Target, bacterial acyl carrier protein: MASTESKVRDLVNQHLSLDREPDFDVGLGESDVSSVDAVAFVKKVGEAFGVEIPAEQVAQFQNLRDLVNYLDSQAA

Starting nanobody, numbered sequentially along the chain: QVQLQESGGGLVQAGGSLRLSCTYSGQTSGIFLIGWFRQAPGKERETVATILVMFGIIQYADAVKGRFTISRDNAKDTVYLEMNSLKPEDTAVYYCASVDVDSFYDGDFNWGQGTQVTVSS

Computed backbone of the complex, before any changes:
């Protein structure tokens, strides 16, 4: 069974063009990922998990760990 | 709504350094992107450096990479632009701007009044 982090990592690989494996516990920092790409990515994550992620929640994700934790909190 | 006030501009010699500050107030919890933009005489306004709150994504214009650093201090409701190795072509009015999450796709920025940076040779 794939973990939430594993599924999110797969989506990162599919939808973001990062030049190295991201550390989920820190912000992405300086990168070539545009704000449009980042928003589109979160939309794809919501579709993949069958979860509607509110815009105000998205604005609070400082790193990919926050996203993973949010998705885990919605599993039940 | 968000109010933005820039400070720290001035006259500096080429090769010098300057730190711009932008304080923001109002309904700041909705800020989705905040950053620095500039407009030189006779040119279009251009992006200098931005912070996307989501995932902490930082982007710089190619012309300033390695020389400018953007940072944010949420305790002081302030975003900074540290400018090093300044060149005469960096001369411009520098604007702080933000966009809220509900205005992001419309491109409806909140703009400060601007602060003049002049780099002499």
């Amino acid at each position: 069974m794939a973990s939430t982090e594993s599924k999110v990592r797969d989506l990162v690989n599919q939808h973001l063009s990062l030049d190295r494996e991201p550390d989920f516990d820190v912000g992405l920092g300086e990168s070539d990922v545009s704000s449009v790409d980042a928003v589109a990515f979160v939309k794809k994550v919501g579709e993949a998990f069958g979860v509607e992620i509110p815009a105000e929640q998205v604005a609070q994700f400082q790193n990919l760990r926050d996203l993973v934790n949010y998705l885990d909190s919605q599993a039940a | 709504q968000v109010q933005l006030q820039e400070s720290g501009g001035g006259l500096v010699q080429a090769g010098g350094s300057l730190r711009l500050s932008c304080t923001y107030s109002g309904q700041t919890s909705g800020i989705f992107l905040i950053g620095w933009f500039r407009q030189a005489p006779g040119k279009e306004r251009e992006t200098v450096a931005t912070i996307l709150v989501m995932f902490g994504i930082i982007q710089y214009a190619d012309a300033v990479k390695g020389r400018f650093t953007i940072s944010r201090d949420n305790a002081k409701d302030t975003v900074y632009l540290e400018m090093n190795s300044l060149k005469p072509e960096d001369t411009a009015v520098y604007y702080c701007a933000s966009v809220d999450v509900d205005s992001f796709y419309d491109g409806d920025f909140n703009w400060g009044q601007g602060t003049q940076v002049t780099v002499s040779s």

All structures and effects described here come from computation, and none is measured by experiment.

## Step 1: F32Y and I58Y

Binder F32, in CDR1, rests against target A59. Binder I58, in CDR2, touches target G29 and forms backbone hydrogen bonds with target G29 and S31. Predicted binding after F32Y and I58Y is about the same.

Both tyrosines reproduce the old contacts, and the added hydroxyls find no partner, which probably explains the tie. The starting design remains the current lead.

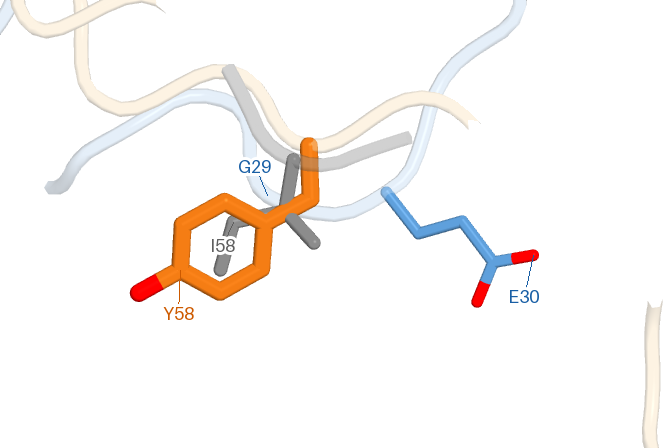
I58Y near target G29 and E30, with the old side chain gray, the new one orange and target residues blue. Only one of the repeated predictions is pictured each time, with dashes for its possible hydrogen bonds; the discussion ignores those that don't recur across predictions.

## Step 2: G30N and M54F

Binder G30, in CDR1, has no consistent target contact, while M54, in CDR2, lies against target A38, V39 and V58. The pair G30N and M54F is predicted to be unfavorable.

The variant has no reliable bound pose. A rigid ring may fit this patch less well than flexible methionine, or CDR1 may need its glycine. Neither substitution is kept.

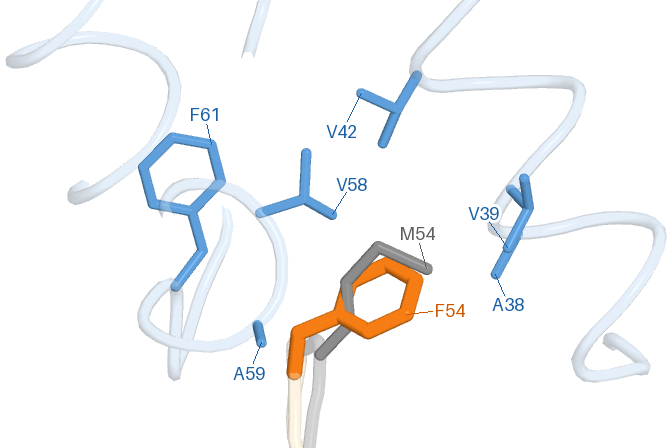
M54F beside target A38, V39, V42, V58, A59 and F61.

## Step 3: F55W

Binder F55, in CDR2, nestles among target L28, F41, V42, F61, N63, L64 and L67, and its backbone hydrogen-bonds to L28 and F61. The computed outcome of F55W for target engagement is a loss.

Its placement on the target becomes uncertain. The larger indole probably overfills this mostly hydrophobic pocket, and F55 stays.

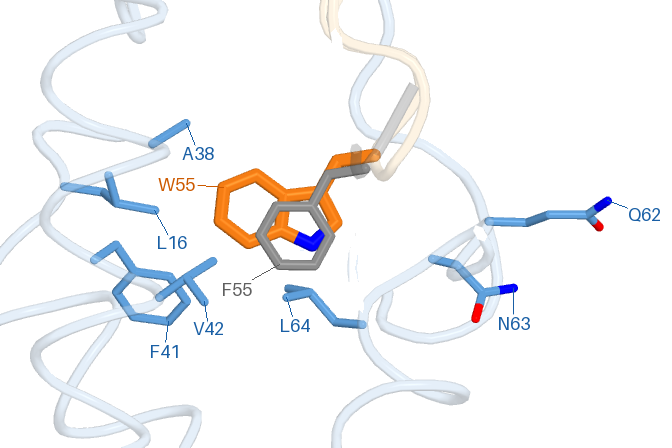
F55W among target L16, A38, F41, V42, Q62, N63 and L64.

## Step 4: L33F and F55D

Binder L33, in CDR1, makes no lasting contact, and F55 fills the pocket by target L28 and L64. The predicted verdict on the L33F, F55D variant is an impaired binder.

No dependable pose emerges. Burying a carboxylate among nonpolar residues is costly, so F55D is the likelier cause, although L33F may contribute. Both are discarded.

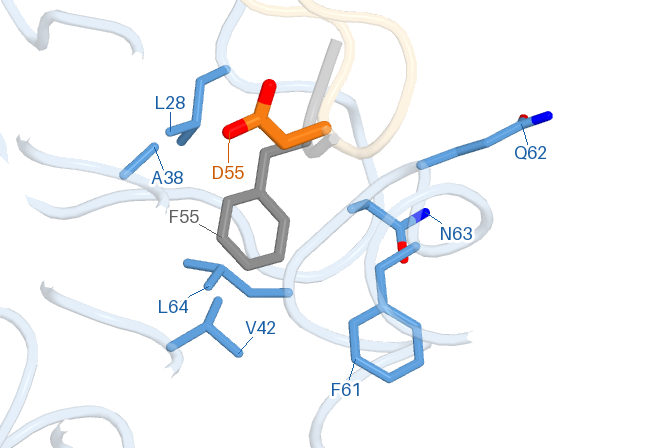
F55D, laid onto the earlier design's pose, with target L28, A38, V42, F61, Q62, N63 and L64.

## Step 5: F55M and I58S

Binder F55 occupies the pocket, and I58 sits against target G29. Given F55M and I58S, modelled binding drops.

The docking is unresolved. Methionine may fill the pocket less snugly than a ring, and small, polar serine may support the CDR2 backbone poorly. The current lead is unchanged.

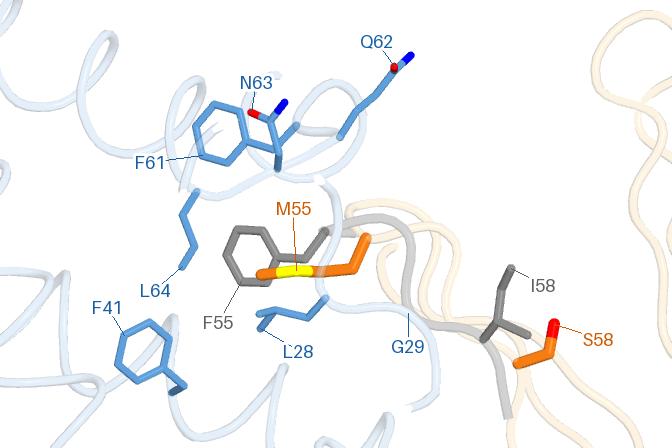
F55M and I58S with target L28, G29, F41, F61, Q62, N63 and L64.

## Step 6: V53A

Binder V53, in CDR2, only grazes target A59, F61 and Q62. Expected binding after V53A is essentially the same.

Alanine still brushes target A59 and F61. Valine apparently contributes little here, so trimming it costs little. The substitution is not adopted.

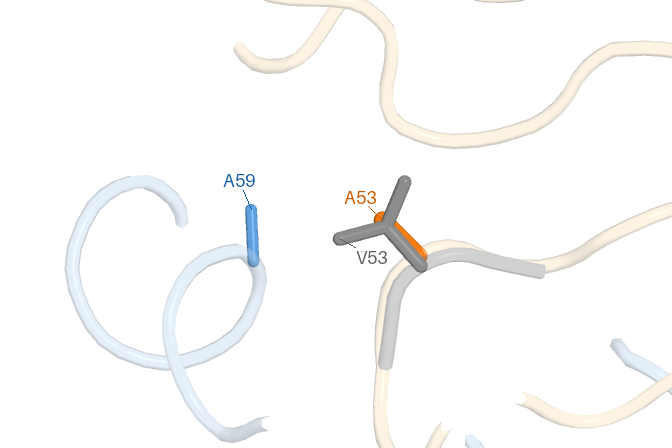
V53A next to target A59.

## Step 7: F55L

The ring of binder F55 reaches target F41, V42 and L67, along with the rest of the pocket. F55L has no appreciable predicted effect on binding.

Leucine keeps the backbone bonds to target L28 and F61 and touches L28, N63 and L64, giving up the other packing. A branched hydrophobe seems sufficient, so aromaticity is not essential. The current lead retains F55.

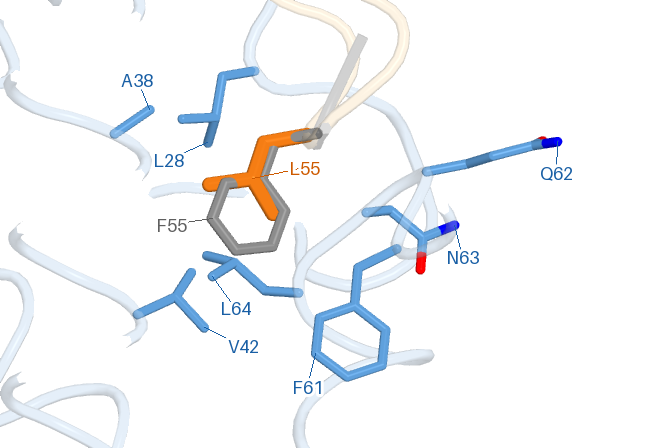
F55L among target L28, A38, V42, F61, Q62, N63 and L64.

## Step 8: F55Q and Q59I

Binder F55 sits in the pocket, and Q59, also in CDR2, hydrogen-bonds to the backbone of target V33. For target engagement, the modelled result of F55Q and Q59I is a loss.

The complex cannot be placed with confidence. Glutamine would bring a polar amide into a greasy site, and isoleucine has no side-chain hydrogen bond to offer. Either could be responsible, and neither is kept.

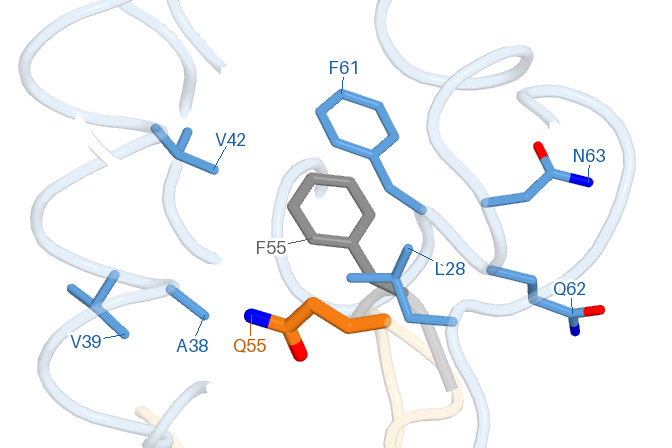
F55Q, laid onto the earlier design's pose, with target L28, A38, V39, V42, F61, Q62 and N63.

## Step 9: L33Q

Binder L33 has no stable contact with the target. The computed verdict on the L33Q variant is an improved binder.

Q33 hydrogen-bonds to target S35. The amide probably helps by giving this serine a polar partner, which leucine cannot do. This variant becomes the current lead.

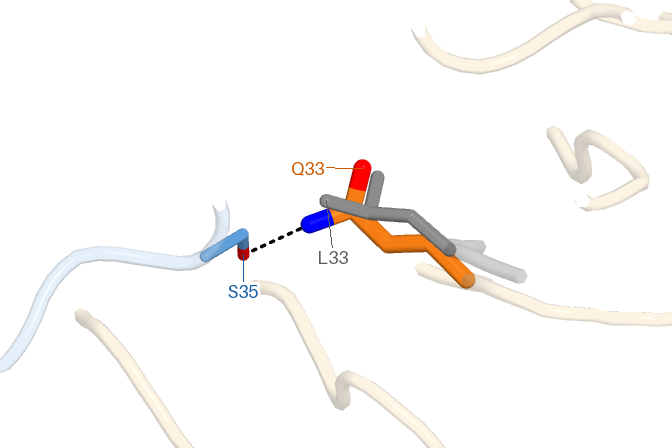
L33Q beside target S35.

## Step 10: G56N and I57N

In CDR2, binder G56 forms a backbone hydrogen bond with target G29, and I57 leans on target L28. With G56N and I57N, predicted binding falls.

N56 keeps the backbone bond, while N57 trades the L28 contact for hydrogen bonds to the backbone of target G29 and S31. Binder F32 and M54 lose target V39, and F55 loses V42, while CDR3 gains contacts with target K43, A55 and E56. The new interactions apparently fail to repay the lost nonpolar packing. Both substitutions are dropped.

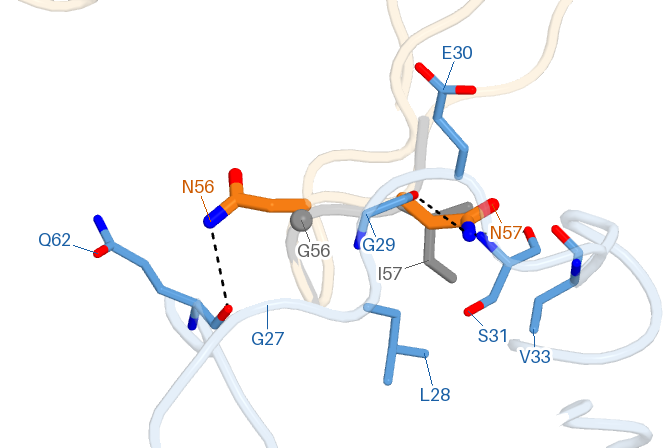
G56N and I57N with target G27, L28, G29, E30, S31, V33 and Q62.

## Step 11: F55M and I57D

Binder F55 and I57 both contact target L28, with F55 extending into the pocket. Predicted binding after F55M and I57D is much weaker.

No trustworthy pose remains. Aspartate replaces a hydrophobic contact with a negative charge near an acidic target loop, which may compound a poorer fit of methionine. The current lead stands.

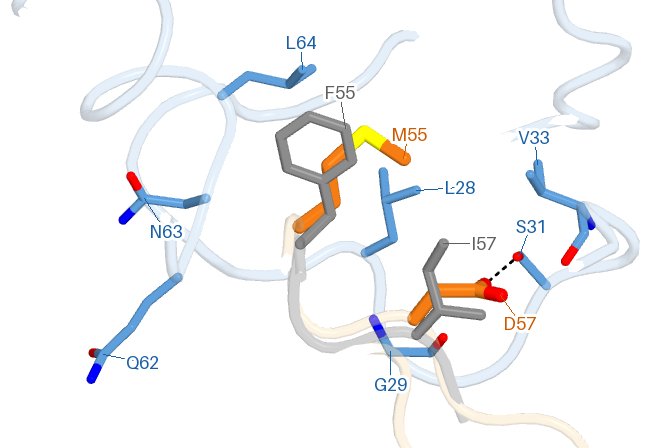
F55M and I57D with target L28, G29, S31, V33, Q62, N63 and L64.

## Step 12: V53R and G56Q

Binder V53 lightly touches target A59, F61 and Q62, and G56 bonds to target G29 through its backbone. Together, V53R and G56Q are computed to be favorable.

R53 hydrogen-bonds to target Q60 and the backbone of target A59, and Q56 preserves the G29 bond. Binder Q59 gains contacts with target S34 and S35, and binder K65 forms a salt bridge with target D32. Meanwhile, binder F55 loses target F41 and L67, and I58 loses E30. Arginine's reach to polar partners is a plausible benefit, but the substitutions are not separated. Both enter the current lead.

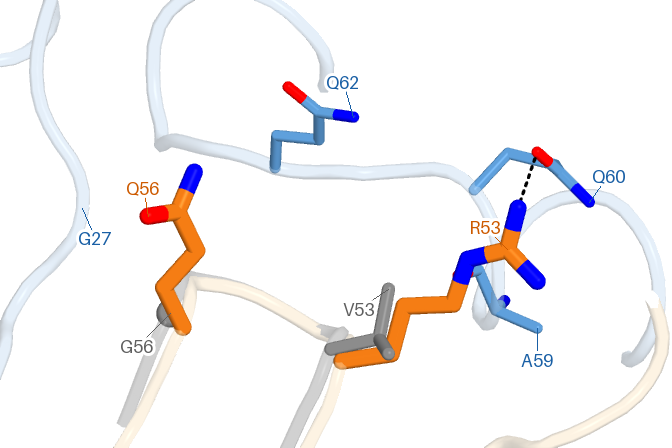
V53R and G56Q with target G27, A59, Q60 and Q62.

## Step 13: F104I and Y105T

In CDR3, binder F104 covers target S35, V36 and V39. Binder Y105 touches target V39 and K43 and hydrogen-bonds to K43. The predicted outcome of F104I and Y105T for engagement is a large loss.

I104 just skims target S35, and T105 has no persistent contact. The hydrogen bonds from binder Q33 to target S35 and from R53 to Q60 also vanish, despite some added CDR2 packing. The shorter side chains probably leave this target helix uncovered. Neither is carried forward.

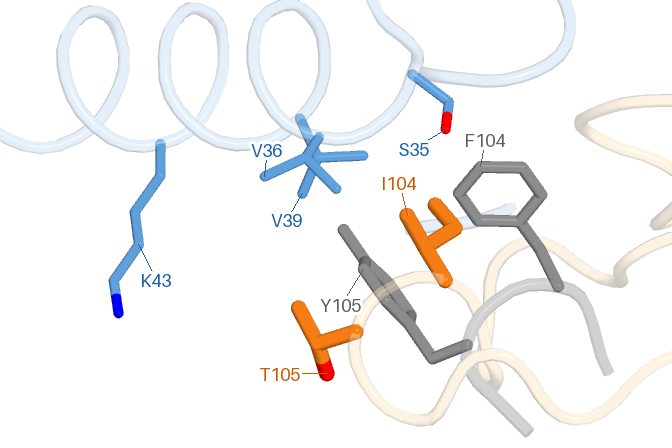
F104I and Y105T with target S35, V36, V39 and K43.

## Step 14: I58N

In the current lead, binder I58 engages target G29 and S31 through backbone hydrogen bonds. The modelled verdict on the I58N variant is a severely impaired binder.

N58 keeps those bonds, but binder Q33 and Q59 lose their hydrogen bonds to target S35, while CDR2 gains some packing. The local contacts do not explain so large an effect. Since tyrosine is tolerated and the serine variant also suffers, a bulky side chain may help hold CDR2 in shape. I58 stays.

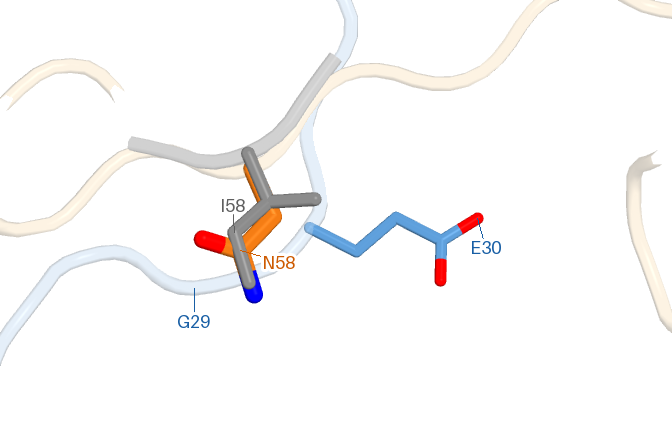
I58N near target G29 and E30.

## Step 15: Q59E and Y105H

Binder Q59 touches target S34 and hydrogen-bonds to the backbone of target S31, V33 and S35. Binder Y105 contacts target V39 and K43. Given Q59E and Y105H, expected binding rises.

E59 keeps S34 and bonds to both the backbone and side chain of target S35, releasing S31 and V33. H105 only brushes target V39. Binder R53 gains packing on target A59, and I58 regains target E30 but loses its S31 bond. The salt bridge from binder K65 disappears.

Target S35 begins a helix, where free backbone NH groups suit a carboxylate. This may explain the gain, though Q59E is not tested alone. Both substitutions join the current lead.

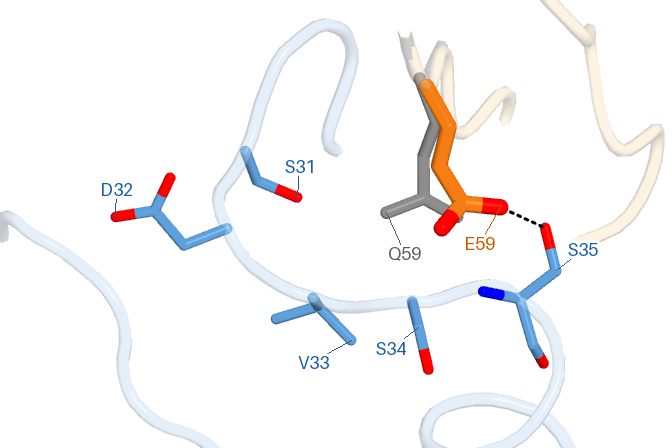
Q59E with target S31, D32, V33, S34 and S35.

## Step 16: M54T and I58L

Binder M54 spans target A38, V39, V42 and V58. Binder I58 touches target E30 and shares a backbone bond with G29. Computed binding after M54T and I58L is about the same.

T54 exchanges its packing for a hydrogen bond to the backbone of target V58. L58 keeps the old contacts and adds packing on target G29. Binder Q56 loses a hydrogen bond to target Q62, and binder D102 approaches the like-charged target E56. Gains and losses seem to cancel, and the current lead is unchanged.

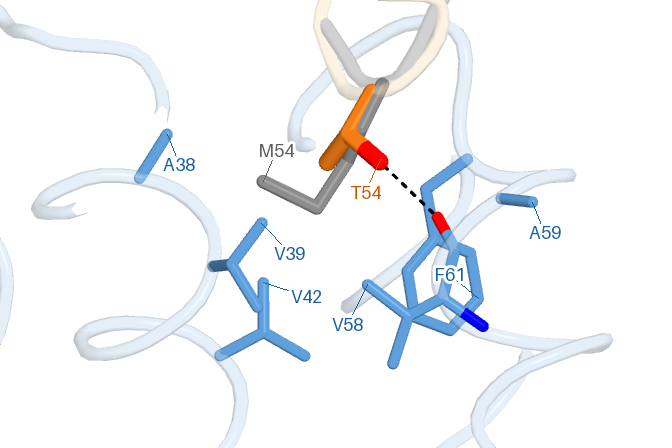
M54T with target A38, V39, V42, V58, A59 and F61.

## Step 17: M54D and F104S

Binder M54 and F104 both contact target V39, and between them also cover target S35, V36, A38, V42 and V58. M54D with F104S is predicted to be strongly unfavorable.

The model finds no convincing pose. A charge against the nonpolar patch and the removal of the ring could each be damaging. Both are discarded.

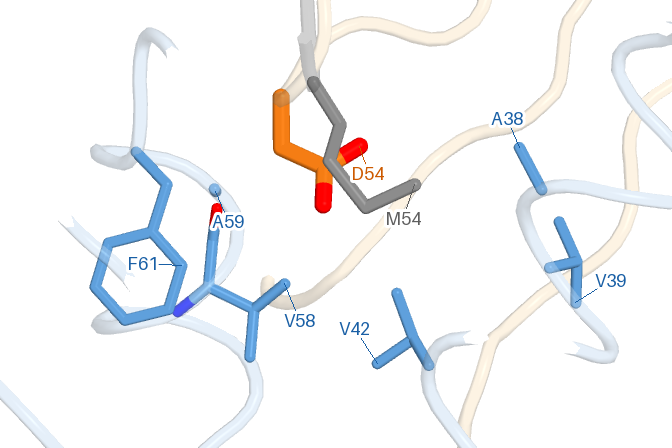
M54D with target A38, V39, V42, V58, A59 and F61.

## Final design

The best design comes from step 15 and carries L33Q, V53R, G56Q, Q59E and Y105H. It has a confidently modelled interface and is predicted to bind far better than the starting nanobody.

Final sequence: QVQLQESGGGLVQAGGSLRLSCTYSGQTSGIFQIGWFRQAPGKERETVATILRMFQIIEYADAVKGRFTISRDNAKDTVYLEMNSLKPEDTAVYYCASVDVDSFHDGDFNWGQGTQVTVSS

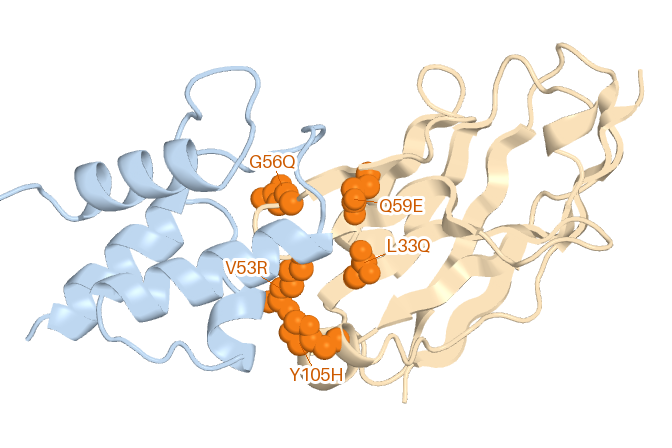
The final complex, with the target pale blue, the binder pale orange and side chains that differ from the start as orange spheres.

## What the target wants

The predictions favor an interface centered on CDR2, with backbone hydrogen bonds to target L28, G29 and F61. Binder position 55 needs phenylalanine or leucine in the pocket by target L28 and L64. Around it, they favor isoleucine at binder 57, a bulky residue at 58, methionine or threonine at 54, and phenylalanine at 104 over target V36 and V39.

At the edges, they favor polar side chains that reach a partner. Binder Q33 and E59 engage target S35, while R53 bonds to the backbone of target A59 and Q56 to target Q62. Of these substitutions, only L33Q shows its predicted benefit in isolation.

The predictions argue against tryptophan at binder 55 and asparagine at 58. Less certainly, because they come paired with other substitutions, they disfavor aspartate at 54, 55 or 57, phenylalanine at 54, methionine or glutamine at 55, asparagine at 57, serine at 58 and smaller residues at 104.